Editing a nanobody against a transcriptional repressor from Acholeplasmataceae

The target is a transcriptional repressor from Acholeplasmataceae, and the binder is a nanobody. The structures and binding outcomes described here were all computed from modelled complexes, not measured. Residues are numbered sequentially along each chain.

Target sequence: MRMTKNRKIVLNLLKQAKKPLSAEDIANELIKDKIDLSTIYRSLDYFDDNNLLLRFHFNNKSYYILNSSNHHHYFVCTNCLSMHEIECYLKDTLEALKTKNNFTVTNHEINIYGLCDICSNL

Starting nanobody: EVQLVESGGGLVQAGGSLRLSCAASGSNISRNLLRWYRQAPGKQRELVASINVNGTKKYVDSVKGRFTISRDNAENTLYLQMNSLKPEDTAVYYCWDLIGGFGATEYWGQGTQVTVSS

Folding the sequences together gives this model.
């Protein structure tokens, strides 16, 4: 894995982040490092290509966090960005695709967006 | 770690204005759900205003049109502009910050007193 100076800076920010960040959030944190938005998108694409990231998309905005658990099923609160791991509820469907349709599944993801308990009780 | 320090409270006449500030450290508030709560003597703490991770603002009906929540990303500071103050607004006002992600964590400031005299 090739790590440029700018890639190291972006990765270190993501390592310290406790929650998902948009590309604009990352750019604002790195103003003093003079790393522009296009460099940040290239760095995020590189990390995503190396399976280092979770990506969430809602309200026309993408958010990124390091994938330390290699888990791909989440509930994400759109009000506060809390993340909750959820079970895969597609086991029967995936088996049916194989047995009934003769499809080969190479990947799947489940991201559910809504309001968590804190934000639902507003 | 995460610290929230409120300021800007004080004594003001009814109809007057105050601007509360909440200076945050250890948390970048531009990406958090932020709220102002208040607690009057003998009453339960109540939500006043919120601004979410997308910048969407919400207010309790009793302050709509009079209070404005905002944040300054450069100063990492949350504000509550309070206009047309009423004696019923007298309370300790608390800043609240929720850091999302795994195991989302809430933090509270120590509060600032607002007293509105008639």
């Amino acid at each position: 894995m090739r790590m440029t100076k700018n890639r190291k800076i972006v990765l270190n920010l993501l390592k310290q982040a406790k929650k998902p960040l948009s590309a604009e959030d990352i750019a604002n944190e790195l103003i003093k490092d003079k790393i522009d938005l296009s460099t940040i998108y290239r760095s995020l694409d590189y990390f995503d290509d190396n399976n280092l990231l979770l990506r969430f998309h809602f309200n026309n905005k993408s958010y990124y966090i390091l994938n330390s658990s290699n888990h791909h099923h989440y509930f994400v609160c759109t009000n506060c960005l809390s993340m909750h791991e959820i079970e895969c509820y597609l086991k029967d469907t995936l088996e049916a695709l194989k047995t009934k349709n003769n499809f080969t599944v190479t990947n799947h993801e489940i991201n559910i967006y809504g309001l968590c308990d804190i934000c639902s009780n507003l | 770690e995460v610290q929230l320090v409120e300021s800007g409270g004080g004594l003001v006449q009814a109809g007057g204005s105050l601007r509360l500030s909440c200076a945050a450290s250890g948390s970048n508030i531009s990406r958090n759900l932020l709220r102002w709560y208040r607690q009057a003597p003998g009453k339960q703490r109540e939500l006043v205003a919120s601004i979410n991770v997308n910048g969407t603002k919400k207010y309790v009906d009793s302050v709509k049109g009079r209070f404005t929540i905002s944040r300054d990303n450069a100063e990492n500071t949350l504000y509550l502009q309070m206009n047309s103050l009423k004696p019923e607004d007298t309370a300790v006002y608390y800043c609240w910050d929720l850091i999302g992600g795994f195991g989302a964590t809430e933090y509270w400031g120590q509060g600032t007193q607002v007293t509105v005299s008639s």

In the starting model, all three binding loops met the target. In CDR1, N28 bonded to target E29, R31 and N32 to K19, and L33 packed on C80. In CDR2, N52 and V53 held N79, while N54 reached Y63. In CDR3, W96 and L98 lay against I118, I99 met K18, and G101 paired backbone to backbone with L81 and M83. Beside it, F102 covered I65, Y74 and M83, and A104 sat on S82. Each variant below edited the working design, meaning the best one so far, and was compared with it.

Variant 1 carried F102L and A104P, both in CDR3. F102 packed its ring on target I65, Y74 and M83, and the small A104 rested on S82. The pair is predicted to bind better, so both edits joined the working design. L102 kept only M83, while P104 still sat on S82. These contacts don't explain the gain, and neither edit was tested alone.

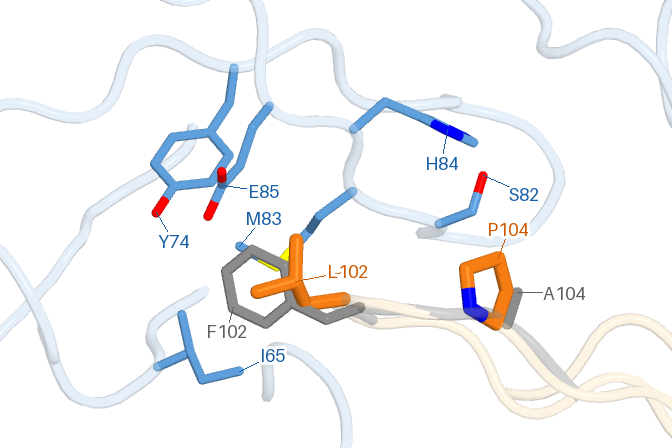
F102L and A104P in CDR3, old side chains gray and new ones orange, near target residues I65, Y74, S82 and M83 in blue. Dashes in these pictures mark polar contacts in a single prediction; some don't hold up in repeat predictions, and the text doesn't count them.

Variant 2 paired R35I, at the end of CDR1, with G101Q in CDR3. R35 only grazed target I118 and L122, whereas G101 formed backbone H-bonds with L81 and M83. Computed binding went down sharply, and the working design stayed unchanged. The model gave no placement reliable enough to read new contacts from. One possible reason is the bulk that glutamine adds where glycine had no side chain, but R35I may share the blame.

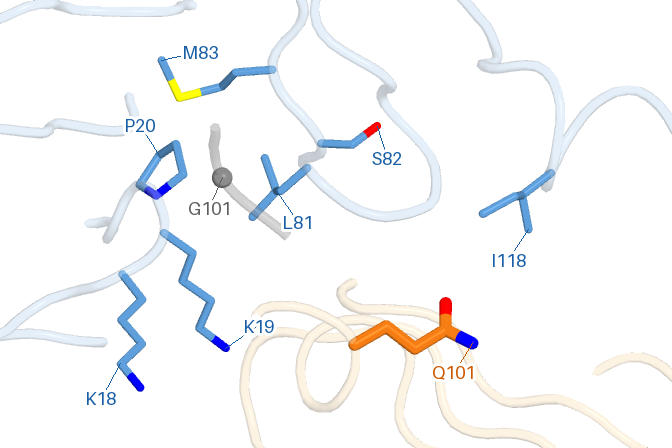
G101Q laid onto the earlier design's pose, near target residues K18, L81, S82 and M83.

Variant 3 introduced N32S in CDR1 and G103S in CDR3. N32 made an H-bond to target K19, and G103 lightly touched M83. This combination is expected to hurt binding, and it was not kept. S32 still bonded to K19, but S103 had no steady contact. Elsewhere, the N28 backbone gained a bond to K19 and N54 one to the backbone of T78, while R31 lost its backbone bond to K19 and W96 its packing on I118. Losing that large aromatic contact may have outweighed the gains.

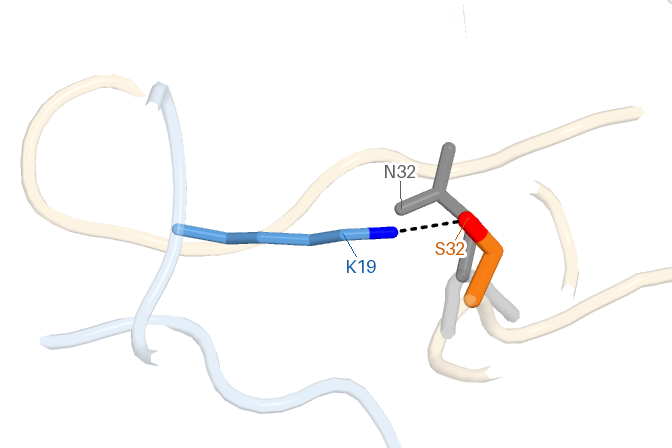
N32S in CDR1, beside target residue K19.

Variant 4 brought two aromatic residues, N54Y in CDR2 and P104F in CDR3. N54 held target Y63 through an H-bond, and P104 packed on S82. The model predicts much worse binding, so neither edit was carried forward. Y54 turned to T78, packing on it and bonding to its backbone, and F104 spread over S82, H84, C116 and I118. K58 and G103 also gained contacts, with L122 and M83. Yet V53 lost its backbone pairing with N79, and L102 its packing on M83. The added bulk probably disturbed neighbours that had been well placed.

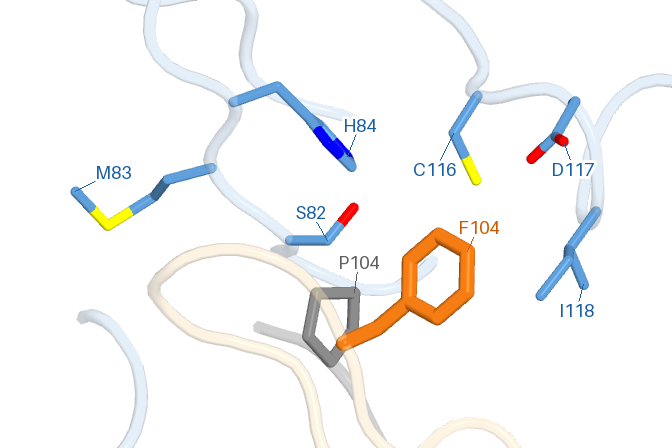
P104F in CDR3, near target residues S82, H84, C116 and I118.

Variant 5 combined R35K in CDR1 with L102G in CDR3. R35 brushed target I118 and L122, and L102 packed on M83. The change is predicted to be very harmful, and the working design stood. No trustworthy placement came out of the model, so the new contacts can't be described. Glycine offers no side chain to cover nonpolar M83, which may be part of the reason, though R35K was present too.

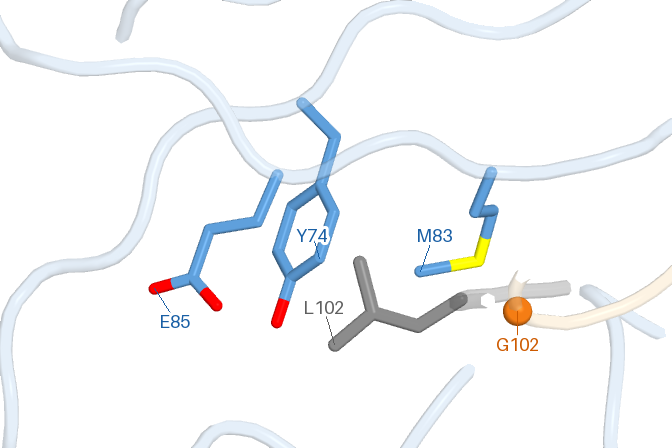
L102G in CDR3, near target residues Y74, M83 and E85.

Variant 6 put R31I in CDR1 together with L102Y in CDR3. R31 had a backbone H-bond to target K19, packing and a salt bridge with D25, and an H-bond to Y63, but it also lay near the like charge of K61. L102 packed on M83. Computed binding went up, and both edits entered the working design. I31 kept the backbone bond to K19 and packed on K19 and D25. Y102 covered L54, I65, Y74 and M83 and bonded to the backbone of L66, although N32 lost its bond to K19. A likely contributor is tyrosine's pairing of a broad ring with a polar hydroxyl.

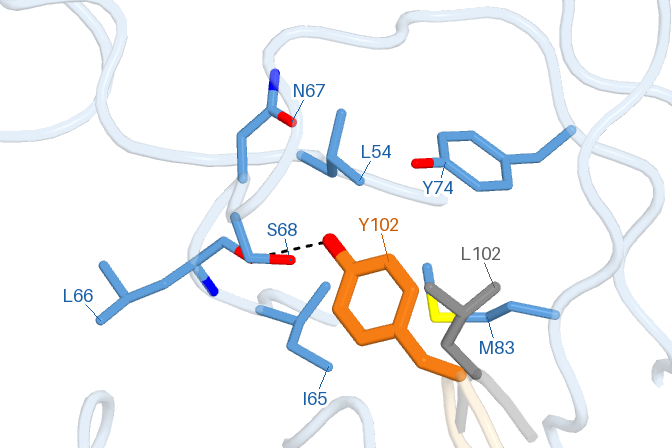
L102Y in CDR3, near target residues L54, I65, L66, Y74 and M83.

Variant 7 held L34N in CDR1 and N54Q in CDR2. L34 had no steady contact with the target, and N54 bonded to Y63. Together the edits are predicted to be helpful, and both were carried forward. N34 still had no steady contact, while Q54 packed on F58 and bonded to both N59 and Y63. Glutamine keeps the amide on a longer side chain, which plausibly explains the wider reach; whether L34N helped remains unknown.

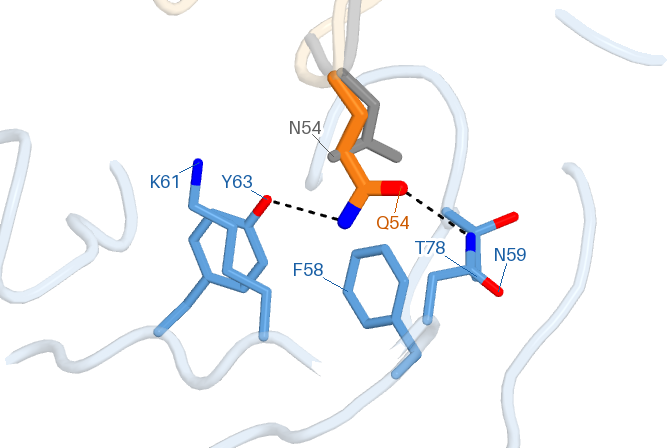
N54Q in CDR2, near target residues F58, N59 and Y63.

Variant 8 made two conservative CDR1 edits, I31L and R35K. I31 packed on target D25 and gave a backbone H-bond to K19, and R35 now bonded through its side chain to the backbone of I118. The pair is predicted to bind worse, and the working design was retained. L31 reproduced the contacts of I31, but K35 merely grazed I118. The lost bond may have contributed, since lysine keeps the charge but not arginine's larger polar group.

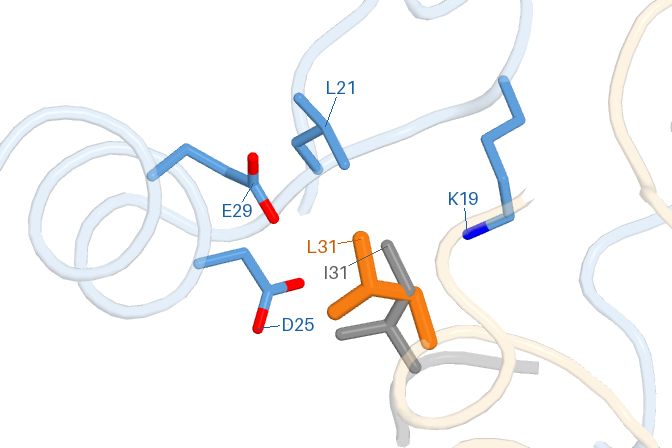
I31L in CDR1, near target residues K19, L21, D25 and E29.

Variant 9 joined Q54P in CDR2 to G101L in CDR3. Q54 packed on target F58 and bonded to N59 and Y63; G101 paired with the backbones of L81 and M83. A large drop in binding is predicted, so both edits were set aside. P54 only skimmed F58, Y63, T78 and N79. L101 packed on K18, P20, I65 and M83, and its backbone now paired with K18 and M83. I31 gained L21 and L98 a backbone bond to K19, but I31 lost its own bond to K19, R35 its bond to I118, and V53 its packing on N79. Proline has no amide to replace glutamine's bonds, a probable part of the cost.

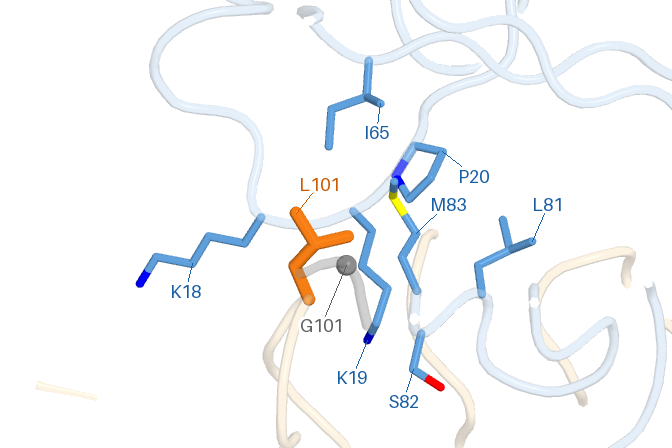
G101L in CDR3, near target residues K18, P20, I65, L81 and M83.

Variant 10 trimmed two side chains, with L33V in CDR1 and I99V in CDR3. L33 packed on target C80, and I99 on K19. The computed outcome was worse, and neither edit was kept. V33 touched both N79 and C80, but V99 hardly met K19. R35 gained packing on L122, while Y102 lost its bond to the backbone of L66. Valine's smaller size may explain the weaker contact at 99.

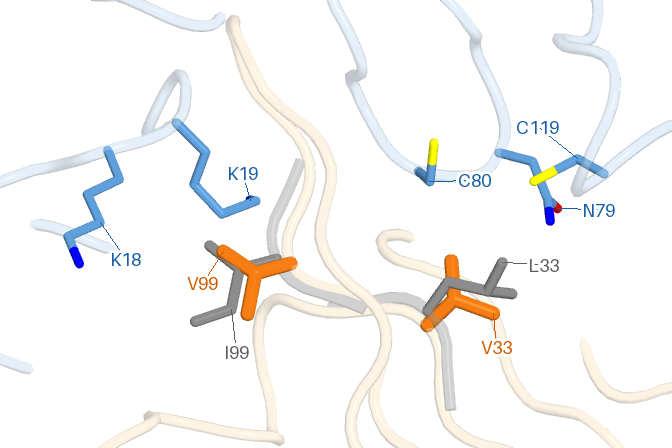
L33V and I99V, near target residues K18, K19, N79 and C80.

Variant 11 comprised V53I in CDR2 and G101F in CDR3. V53 paired with the backbone of target N79 and packed on N79, C80 and L81, and G101 paired with L81 and M83. Binding is predicted to be far worse, leaving the working design as it was. I53 kept its contacts and added F58. F101 packed on K18, K19, P20, I65 and M83 but paired only with M83. Meanwhile I31 lost its backbone bond to K19, and Y102 lost I65 and L66. A large ring at 101 probably crowded this region.

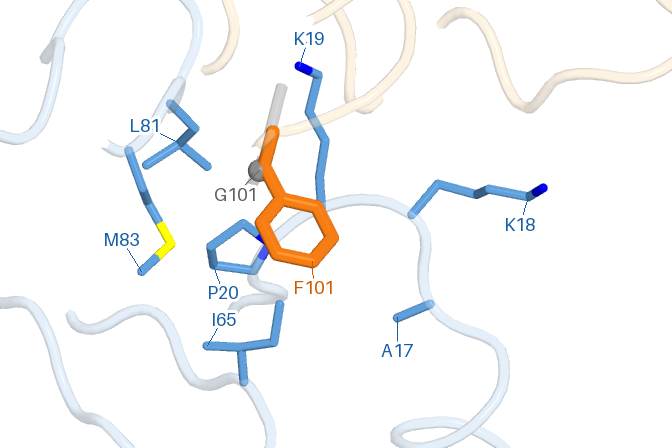
G101F, as modelled alongside V53I, near target residues K18, P20, I65, L81 and M83.

Variant 12 used V53L with the same G101F. The old contacts were again V53 on target N79, C80 and L81, and G101 with L81 and M83. The edits are expected to hurt binding badly, and they were not adopted. The modelled placement was too uncertain to show what L53 or F101 touched. Bulk at 101 remains a plausible cause, but the effect of V53L can't be separated from it.

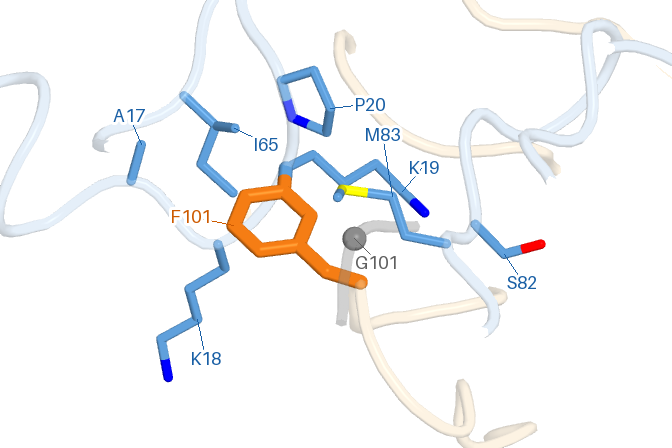
G101F, as modelled alongside V53L, near target residues K18, P20, I65, S82 and M83.

Variant 13 contained L33I in CDR1 and N52D in CDR2. L33 packed on target C80, while N52 both packed on N79 and bonded to it. Computed binding fell steeply, and the working design remained in place. I33 still packed on C80, and D52 still packed on N79 but lost the H-bond; Q54 also lost F58. Swapping a neutral amide for a negative charge probably suited N79 less well.

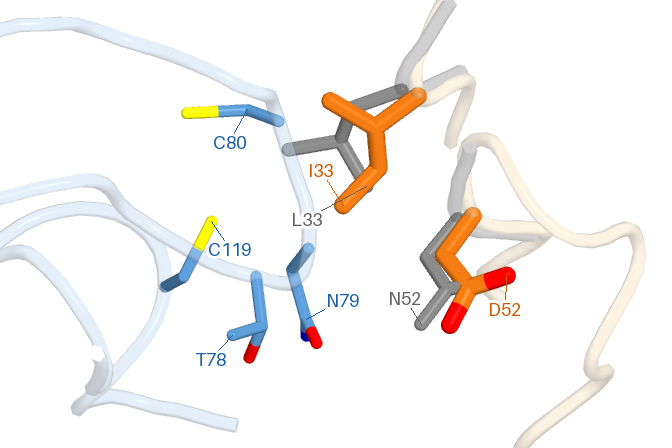
L33I and N52D, near target residues T78, N79 and C80.

Variant 14 set G100T beside Y102L, both in CDR3. G100 made slight contact with target residues from K18 to S82. Y102 packed on I65, Y74 and M83 and bonded to the backbones of L66 and S68. This variant is predicted to be harmful, so Y102 and G100 stayed. T100 packed on C80 and S82 and bonded to the backbone of C80, but L102 kept only M83. N32 regained K19 and P104 moved from S82 to I118, while G101 lost its pairing with L81. Leucine lacks tyrosine's ring and hydroxyl, which may account for much of the loss.

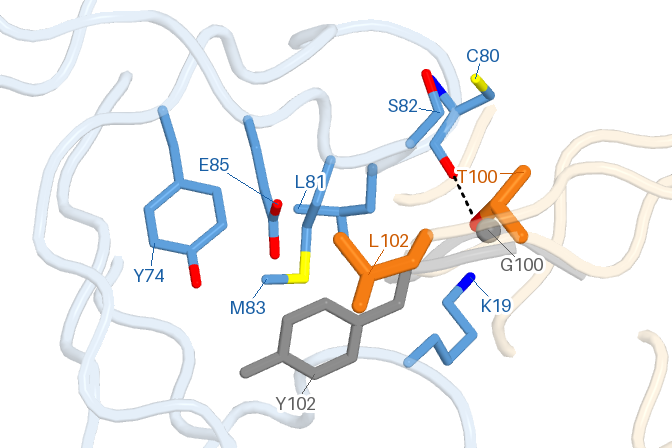
Y102L and G100T in CDR3, near target residues Y74, C80, S82 and M83.

Variant 15 linked L98V and G101R, also in CDR3. L98 packed on target C80 and I118, and G101 paired with L81 and M83. The model put binding much lower, and the edits went no further. V98 only grazed C80 and I118. R101 paired with K18 and M83 and packed on I65, while Y102 lost I65 and its bond to L66. A bulky positive residue beside K18 is a plausible source of strain.

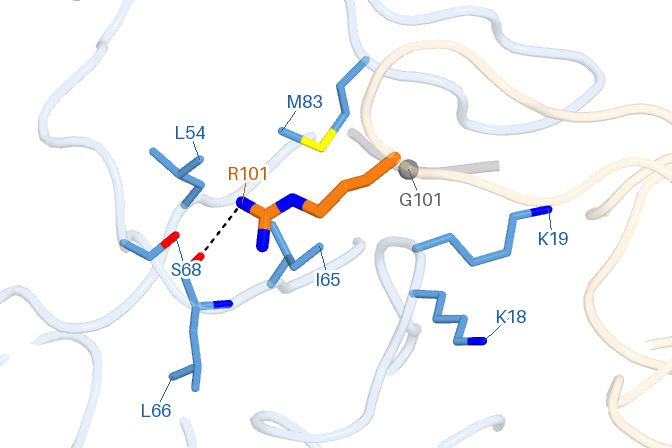
G101R in CDR3, near target residues K18, I65, L66 and M83.

Variant 16 matched R35N in CDR1 with Y102W in CDR3. R35 bonded to the backbone of target I118; Y102 packed on I65, Y74 and M83 and bonded to L66 and S68. Predicted binding was about level with the working design, which was therefore kept. N35 barely touched L122. W102 packed on L54, Y74, M83 and E85 without tyrosine's bonds, and Q54 gained one to the backbone of F58. Tryptophan's large aromatic surface may have offset the lost polar contacts.

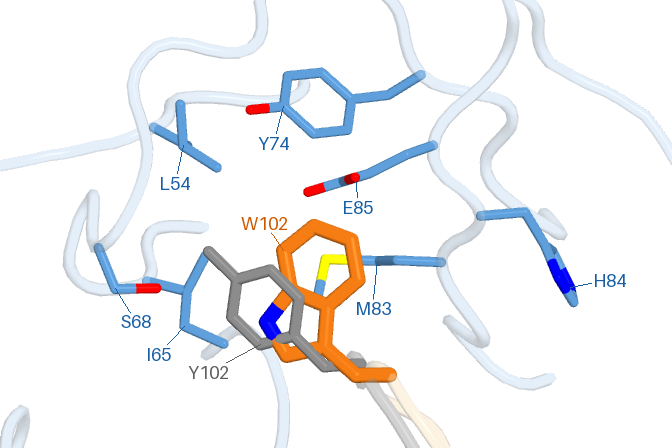
Y102W in CDR3, near target residues L54, I65, Y74, M83 and E85.

The best design overall was therefore the one reached with variant 7. It carries R31I, L34N, N54Q, F102Y and A104P, and is predicted to bind far better than the starting nanobody.

Final nanobody: EVQLVESGGGLVQAGGSLRLSCAASGSNISINLNRWYRQAPGKQRELVASINVQGTKKYVDSVKGRFTISRDNAENTLYLQMNSLKPEDTAVYYCWDLIGGYGPTEYWGQGTQVTVSS

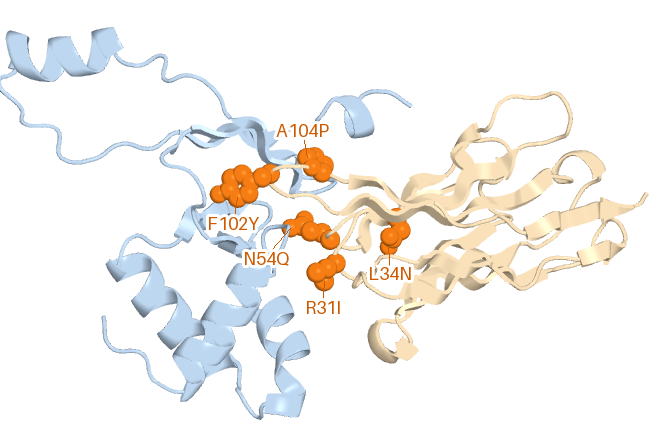
The whole final complex, with the target pale blue, the binder pale orange, and the side chains that differ from the start shown as orange spheres.

What this target wants from a binder, according to the predictions, is a CDR3 that covers a nonpolar patch and a CDR2 that answers polar groups. At 102, facing target I65, Y74 and M83, they favor a large aromatic residue with some polarity: tyrosine did well, tryptophan about matched it, and glycine came with a heavy loss. Leucine was less clear, appearing in one better pair and one worse one. Position 101 is best left as glycine, since every variant with a larger residue there fell far behind, though each carried a second edit.

At 54, a long, flexible amide suits F58, N59 and Y63, while tyrosine and proline came with large losses. Asparagine at 52 appears to suit N79 better than aspartate. Leucine at 33 and 98 and isoleucine at 99 supply nonpolar contact, and the shortened or reshaped versions were all in poorer variants. At 104, compact proline looks safer than phenylalanine. Isoleucine at 31 is reasonable near K19 and D25, and arginine at 35 can hold I118, although losing that bond was not always costly.

Above all, the predictions advise against bulk at 101, a negative charge at 52 and the loss of the side chain at 102. Because edits came in pairs, these are strong leads rather than isolated effects. V53I and V53L, tried only alongside G101F, remain unresolved.